The binder covers a largely helical surface of a STAS domain-containing protein from Planctomycetota, where hydrophobic side chains lie among several lysines and a glutamate.

Target sequence: MAIKYHYLRVKDVQDVVVAEFIQSSILDETAIDRVGKEFEQLILEAATAKKLLLNFRAIEYMSSAMIGKLILLNKNCKNAKIKFKVCNVTGNILEVFQIMKIGKVIDIQKDEKSAIAAFSGPSIGKWFGLS

Starting binder sequence: SRRERLREAVVRGVAKVLILDSPAFRKLSDEEVEEIQREAVRMALGSPEERREAEERLERRARETGDPGIRASLRFLIMVVRALVSD

Predicted complex (target, then binder):
């Protein structure tokens, strides 16, 4: 079902569907459920290009429920043969992602430019200090 | 500690989302869902023996269910928790 984005801004960059959070925090359960539905729409948007990037630049806080939605997005992208990456994970969110080893589940890139370049190269583990 | 409480909260929340977003898990009672969440946390944060026992109980639940959707969802949950806590 096609839906209007409320929490994401979506654009195409060099045949990558790029989604960016537009709010610094998303804490309400209804809002988190809505973001989950917007993630489902992103998969439809990326069905042709098979490349999806989620940019964390604006977001400063991420609840455990939102992390769950992110993990589901990653699983659904794998099932649909869509390469999925995230970027600009900094501050408190990066600390949580490092403590929880999210980089073992999701491909995390430094920034949008690096992520776009990486869709042609090696996957998971590259940003998390693996050299 | 703060790090351990954070890990518990994240694992519990992630497990809840993975369960609730699976249509097959709608057949489970609230008590069954809570038990699966507790086992996921135990698998993540328990002593080495507690972790092994919790993982085995979750795997046994996946093997013994007659519902392929519940089985797949449990195996995905186990894989995610294992990845989140691997050393």
């Amino acid at each position: 079902m096609a839906i209007k984005y409320h929490y994401l801004r979506v654009k195409d960059v060099q045949d990558v569907v790029v989604a960016e959070f537009i709010q610094s925090s998303i804490l309400d359960e209804t809002a988190i459920d809505r973001v989950g539905k917007e993630f489902e729409q992103l998969i439809l948007e990326a069905a042709t290009a098979k490349k999806l990037l989620l940019n964390f630049r604006a977001i400063e806080y991420m609840s455990s429920a939102m992390i769950g939605k992110l993990i589901l997005l990653n699983k659904n992208c794998k099932n649909a043969k869509i390469k999925f990456k995230v970027c600009n994970v900094t501050g408190n969110i990066l600390e949580v992602f490092q403590i929880m080893k999210i980089g073992k589940v999701i491909d995390i890139q430094k920034d949008e430019k690096s992520a776009i370049a990486a869709f042609s190269g090696p996957s998971i583990g590259k940003w998390f200090g693996l050299s | 500690s703060r790090r351990e409480r954070l890990r518990e909260a994240v694992v519990r929340g992630v497990a809840k989302v993975l369960i609730l977003d699976s249509p097959a898990f709608r057949k489970l009672s609230d008590e069954e869902v809570e038990e699966i969440q507790r086992e996921a946390v135990r698998m993540a944060l328990g002593s080495p023996e507690e972790r092994r026992e919790a993982e085995e109980r979750l795997e046994r639940r996946a093997r013994e269910t007659g519902d392929p959707g519940i089985r797949a969802s449990l195996r995905f949950l186990i894989m995610v928790v294992r990845a989140l806590v691997s050393d």

Structures and outcomes here come from prediction, so treat them as plausible estimates rather than measurements. Each candidate edits the baseline, the best binder so far.

## Candidate 1

In the binder's first helix, Val11 grazes target Met100, while Val17 rests against target Ala65, Gly68 and Lys69. What does Val11→Tyr + Val17→Ile do?

It ranks far worse, and the binder cannot be placed reliably. Added bulk may be responsible, but neither edit can be singled out.

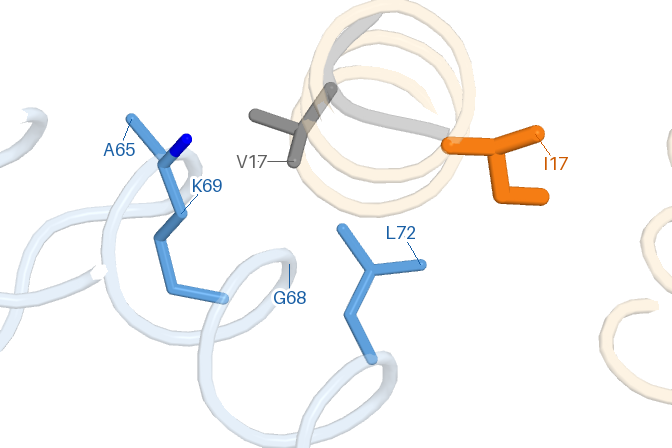
Val17→Ile overlaid on the baseline's pose, with the old side chain gray, the new one orange, and target Ala65, Gly68, Lys69 and Leu72 blue. The close-ups each come from a single predicted structure, whose polar contacts are dashed; the discussion ignores those that don't recur across predictions.

## Candidate 2

Ala9, in the same binder helix, brushes target Ser64. How does Ala9→Ser fare?

Computed binding goes down. Serine makes the same faint contact, so the cause may be its lower preference for helices.

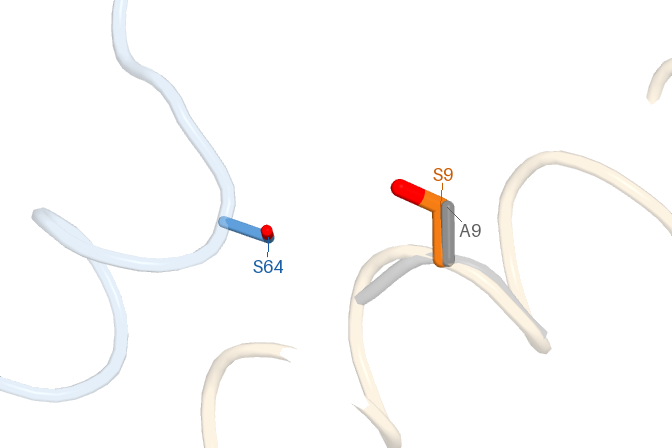
Ala9→Ser beside target Ser64.

## Candidate 3

What follows from Val10→Leu, where the binder's first helix meets target Ile67 and Met100?

The modelled interaction gets much weaker. Leucine keeps Met100 but trades Ile67 for target Ser64 and Val96. Binder Arg7 loses its Met100 contact and a hydrogen bond, suggesting that the longer side chain disturbs the helix's fit.

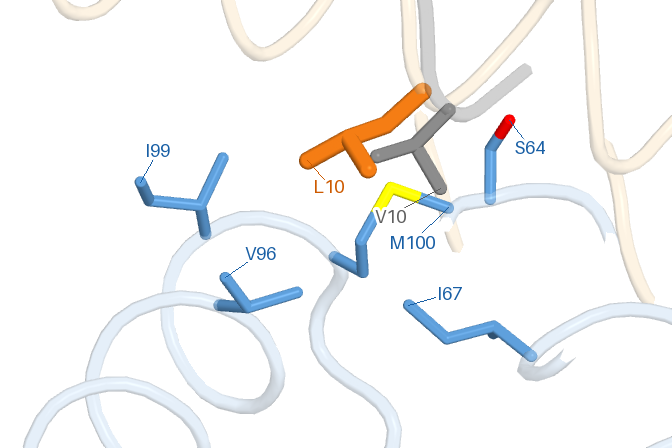
Val10→Leu among target Ser64, Ile67, Val96 and Met100.

## Candidate 4

Leu84, in the binder's fifth helix, leans on target Met100. What about Leu84→Tyr?

Computed binding drops sharply. Tyrosine adds target Ile71, Ile102 and Val105, but binder Arg7 loses its hydrogen bond and Met100 contact, and binder Phe76 leaves Ile71. The ring probably gains room at their expense.

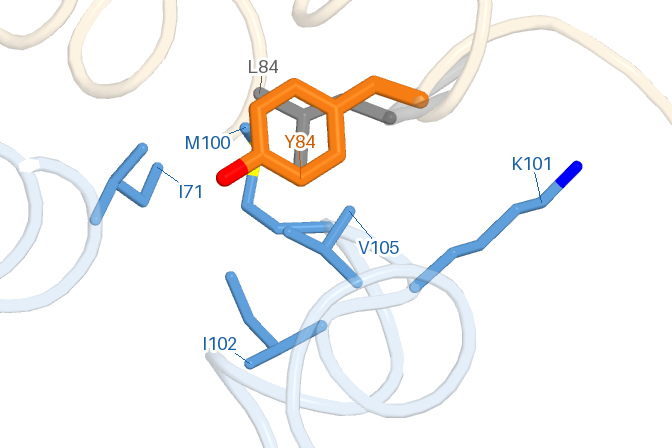
Leu84→Tyr near target Ile71, Met100, Ile102 and Val105.

## Candidate 5

Binder Arg7, in the first helix, lies across target Ile99 and Met100 and hydrogen-bonds to Ile99's backbone. How does Arg7→Lys compare?

It ranks better and becomes the baseline. Lysine touches both residues without the hydrogen bond, so that bond appears dispensable. The contacts do not explain the gain.

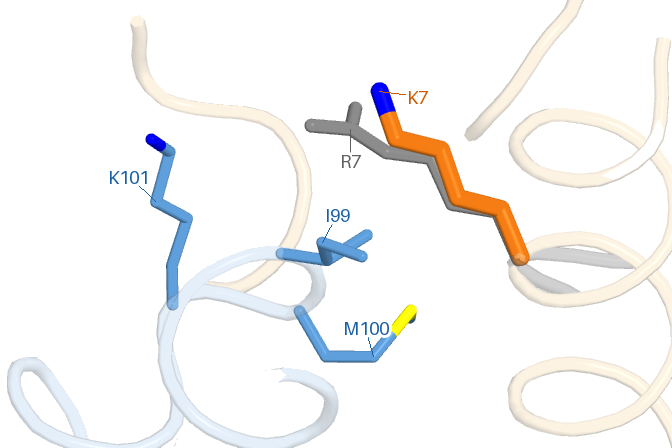
Arg7→Lys beside target Ile99, Met100 and Lys101.

## Candidate 6

From the binder's fifth helix, Phe76 meets target Ile71 and Lys75. What happens with Phe76→Trp?

This candidate ranks far worse. Tryptophan keeps Lys75 but loses Ile71, and binder Val14 leaves target Gly68. The larger ring seems to fit poorly in this baseline.

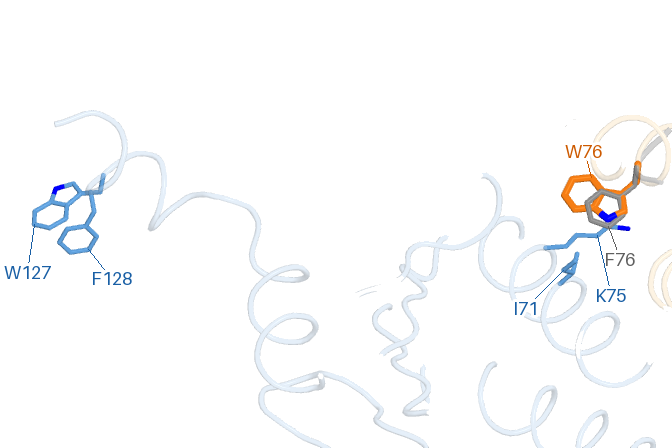
Phe76→Trp with target Ile71, Lys75, Trp127 and Phe128.

## Candidate 7

The binder's terminal Asp87 forms a salt bridge with target Lys101. Does Asp87→Tyr matter?

Computed binding is about level, so the baseline stays. Tyrosine only skims target Lys101 and Lys104, suggesting that the bridge contributes little.

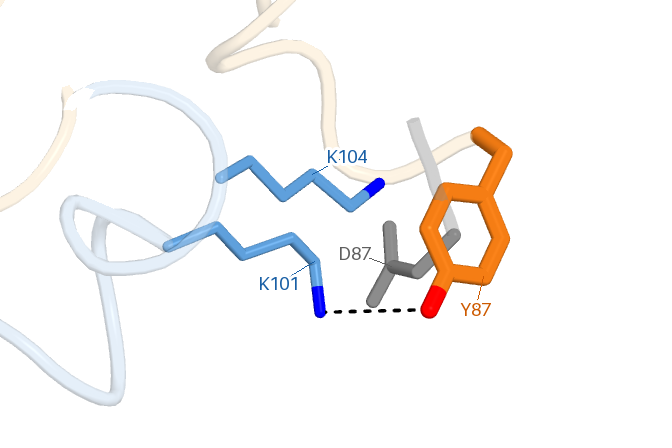
Asp87→Tyr near target Lys101 and Lys104.

## Candidate 8

Binder Lys7 spans target Ile99 and Met100. Where does Lys7→Leu lead?

The modelled interaction becomes far weaker. Leucine retains only Met100, and binder Val14 and Val17 lose contacts further along the helix. Reaching Ile99 may take a long, flexible side chain like lysine or arginine.

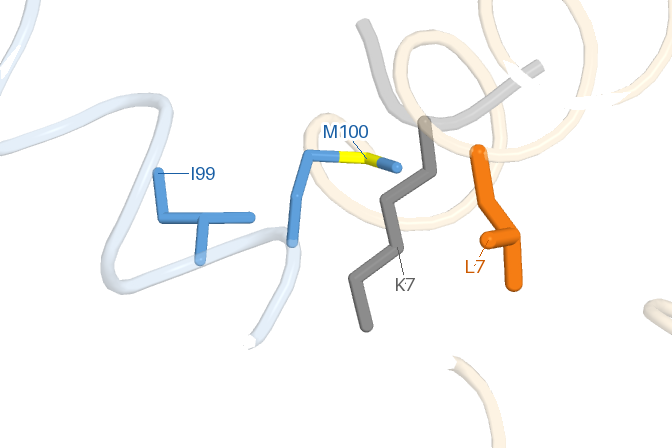
Lys7→Leu beside target Ile99 and Met100.

## Candidate 9

Leu18, in the binder's first helix, sits against target Leu72. What is the effect of Leu18→Val?

Computed binding goes down steeply. Valine hardly reaches Leu72, so shortening the side chain likely removes useful hydrophobic contact.

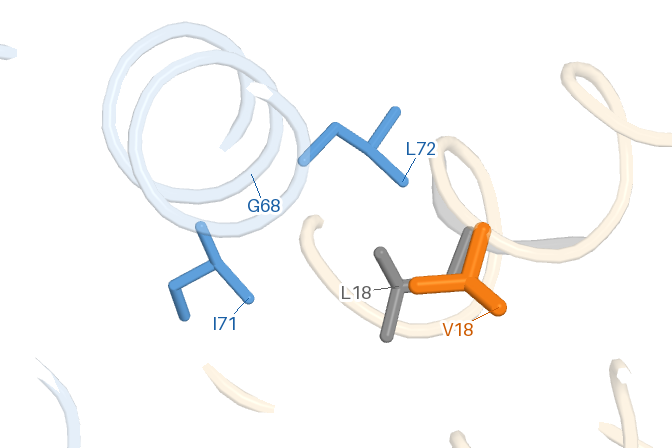
Leu18→Val facing target Gly68, Ile71 and Leu72.

## Candidate 10

How does Val80→Trp fare, where the binder's fifth helix touches target Ile71 and Trp127?

It ranks worse. Tryptophan instead meets target Met100 and Val105 and hydrogen-bonds to Met100's backbone. Other contacts appear, but binder Val17 leaves target Ala65. The rearrangement apparently costs more than it brings.

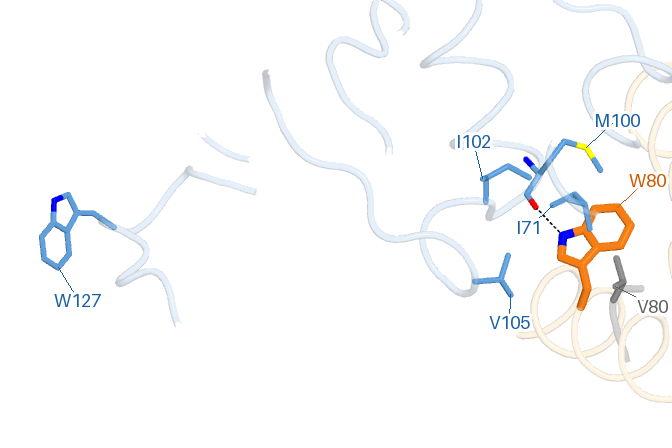
Val80→Trp among target Ile71, Met100, Val105 and Trp127.

## Candidate 11

Binder Leu84 still rests on target Met100. What does Leu84→Tyr do now that the binder carries Lys7?

Again, the modelled interaction gets much weaker. Tyrosine reaches target Ile71, Ile102 and Val105, but both it and Lys7 lose Met100. Both attempts suggest that this ring disrupts the fit around that methionine.

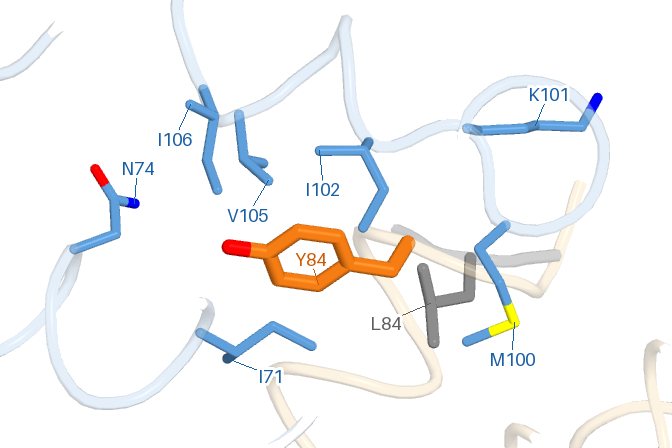
Leu84→Tyr with target Ile71, Met100, Ile102 and Val105.

## Candidate 12

Ser22, in the loop after the binder's first helix, has no lasting target contact. What comes of Ser22→Asp?

Computed binding goes up, and the edit joins the baseline. Aspartate forms a salt bridge with target Lys75, a likely source of the gain. Binder Ser73 also hydrogen-bonds to Lys75, binder Leu18 gains target Ile71, and binder Asp21 exchanges contact with target Leu72 for a bridge to target Lys69.

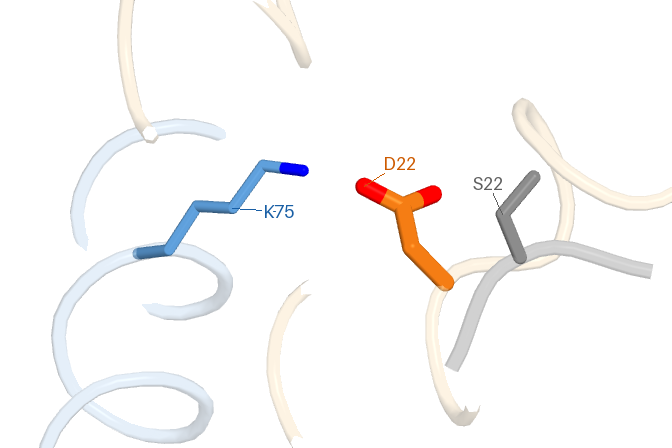
Ser22→Asp beside target Lys75.

## Candidate 13

Binder Gly13, in the first helix, grazes target Ser64, and binder Asp87 now only brushes target Lys101 and Lys104. What about Gly13→Arg + Asp87→Asn?

The pair ranks far worse, with no dependable placement on the target. Since position 87 tolerates tyrosine, crowding by arginine is the likelier cause, though neither edit is tested alone.

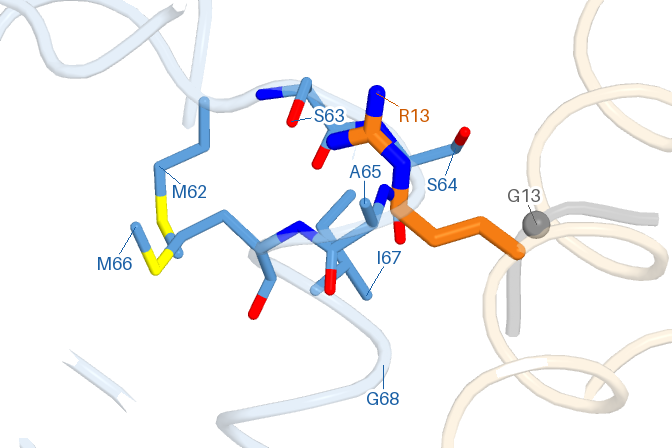
Gly13→Arg overlaid on the baseline's pose, alongside target Met62 through Gly68.

## Candidate 14

Binder Ala9 lies just within reach of target Ser64. How does Ala9→Met compare?

The ranking scarcely moves, and alanine stays. A hydrogen bond involving backbone forms with Ser64, to no evident benefit. Methionine and alanine both suit helices, which may separate them from serine.

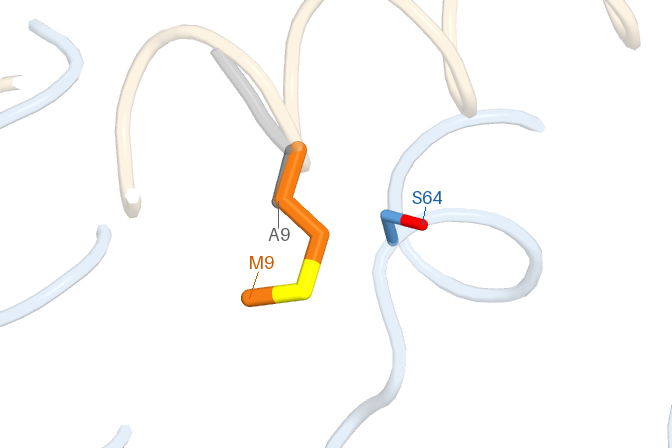
Ala9→Met beside target Ser64.

## Candidate 15

Val14, in the binder's first helix, nestles against target Ile67, Gly68 and Ile71. What does Val14→Ile change?

Computed binding falls markedly. Isoleucine keeps the same partners, and binder Ser86 gains a backbone hydrogen bond with target Lys101. These contacts leave the loss unexplained, though space may be tight.

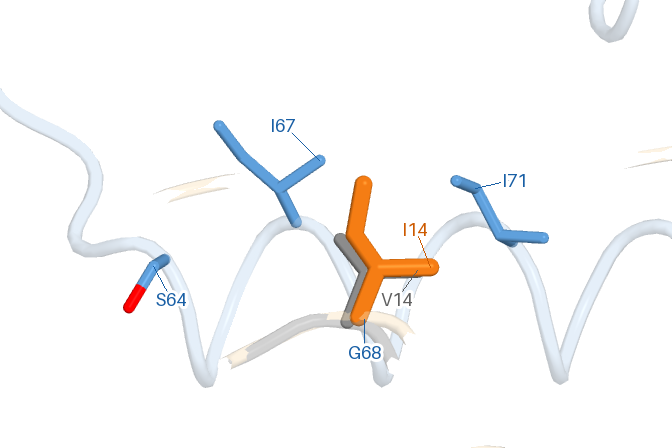
Val14→Ile against target Ser64, Ile67, Gly68 and Ile71.

## Candidate 16

Early in the first helix, binder Arg3 touches target Ile99 and lies near the likewise positive target Lys101. What follows from Arg3→Asn?

The modelled interaction is essentially unchanged, and the edit is not kept. Asparagine retains Ile99 and removes the pairing of like charges, so any repulsion is probably minor.

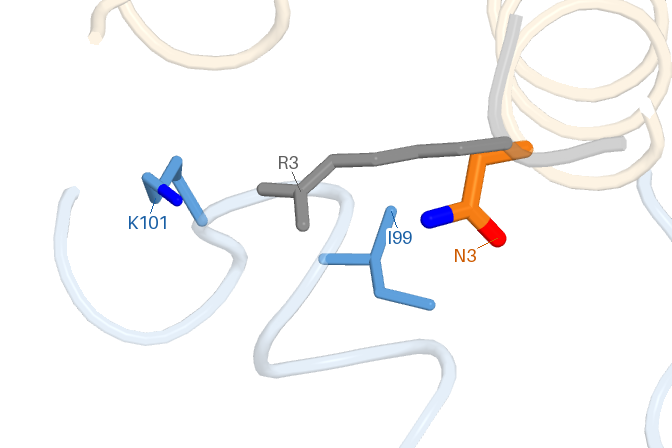
Arg3→Asn near target Ile99 and Lys101.

## Candidate 17

Ala83, in the binder's fifth helix, lightly contacts target Met100, Lys101, Lys104 and Val105. How does Ala83→Gly rank?

It ranks far worse. Only a faint Met100 contact remains. Glycine may loosen the helix and leave a gap where the methyl group sits.

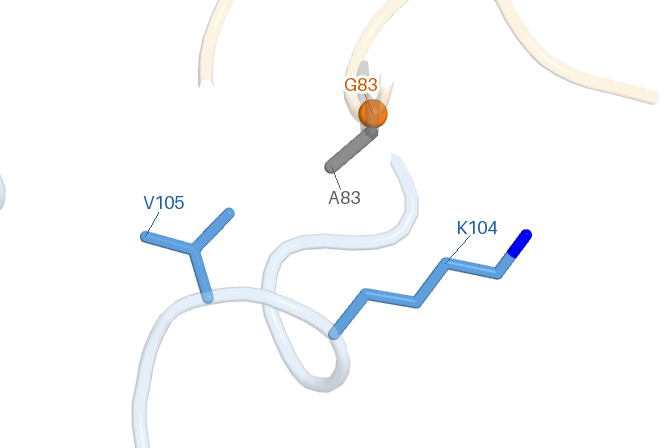
Ala83→Gly near target Lys104 and Val105.

## Candidate 18

Binder Val11 skims target Met100, and binder Phe76 meets target Ile71 and Lys75. What does Val11→Phe + Phe76→Trp do?

The modelled interaction gets stronger, and both edits are kept. Phenylalanine settles against Met100, while tryptophan holds Ile71 and Lys75 and adds target Leu72. Along the first helix, binder Val10 gains target Val96 as binder Leu6 loses target Val96 and Ile99.

The rings plausibly cover more hydrophobic surface, but neither earns the credit alone. Tryptophan's different showing in candidate 6 could reflect the absence there of binder Phe11, Asp22 or both.

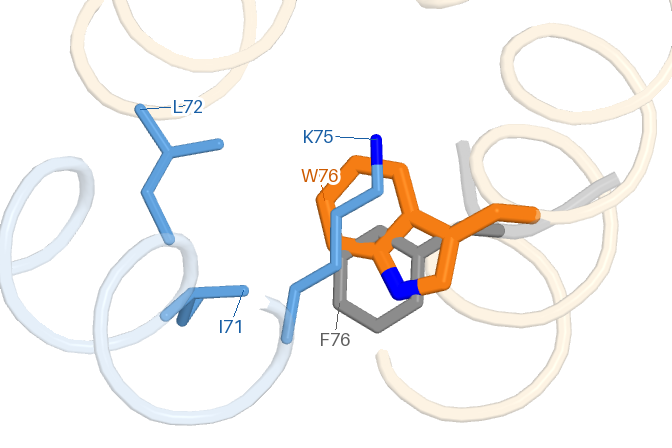
Phe76→Trp with target Ile71, Leu72 and Lys75.

## The resulting design

The best design carries Arg7→Lys + Val11→Phe + Ser22→Asp + Phe76→Trp. It ranks far better than the start, with a confidently predicted interface.

Final sequence: SRRERLKEAVFRGVAKVLILDDPAFRKLSDEEVEEIQREAVRMALGSPEERREAEERLERRARETGDPGIRASLRWLIMVVRALVSD

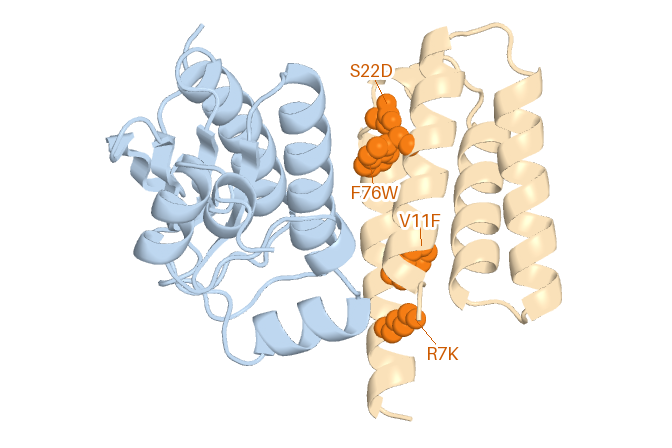
The whole final complex, with the target pale blue, the binder pale orange and side chains that differ from the start as orange spheres.

## What this target wants

The predictions favor closely fitted hydrophobic side chains over target Ile67, Ile71, Leu72 and Met100. On the binder, that means valine at 10, 14 and 80 and leucine at 18 and 84, with Phe11 and Trp76 favored together. Binder Lys7 supplies the reach to target Ile99 and Met100, while binder Asp21 and Asp22 complement target Lys69 and Lys75. Binder positions 3 and 87 appear more forgiving.

The predictions disfavor extra bulk at binder positions 10, 14, 80 and 84, and probably 13, even where it creates contacts. They also disfavor leucine at 7, serine at 9, valine at 18 and glycine at 83, which likely sacrifice reach or helix stability.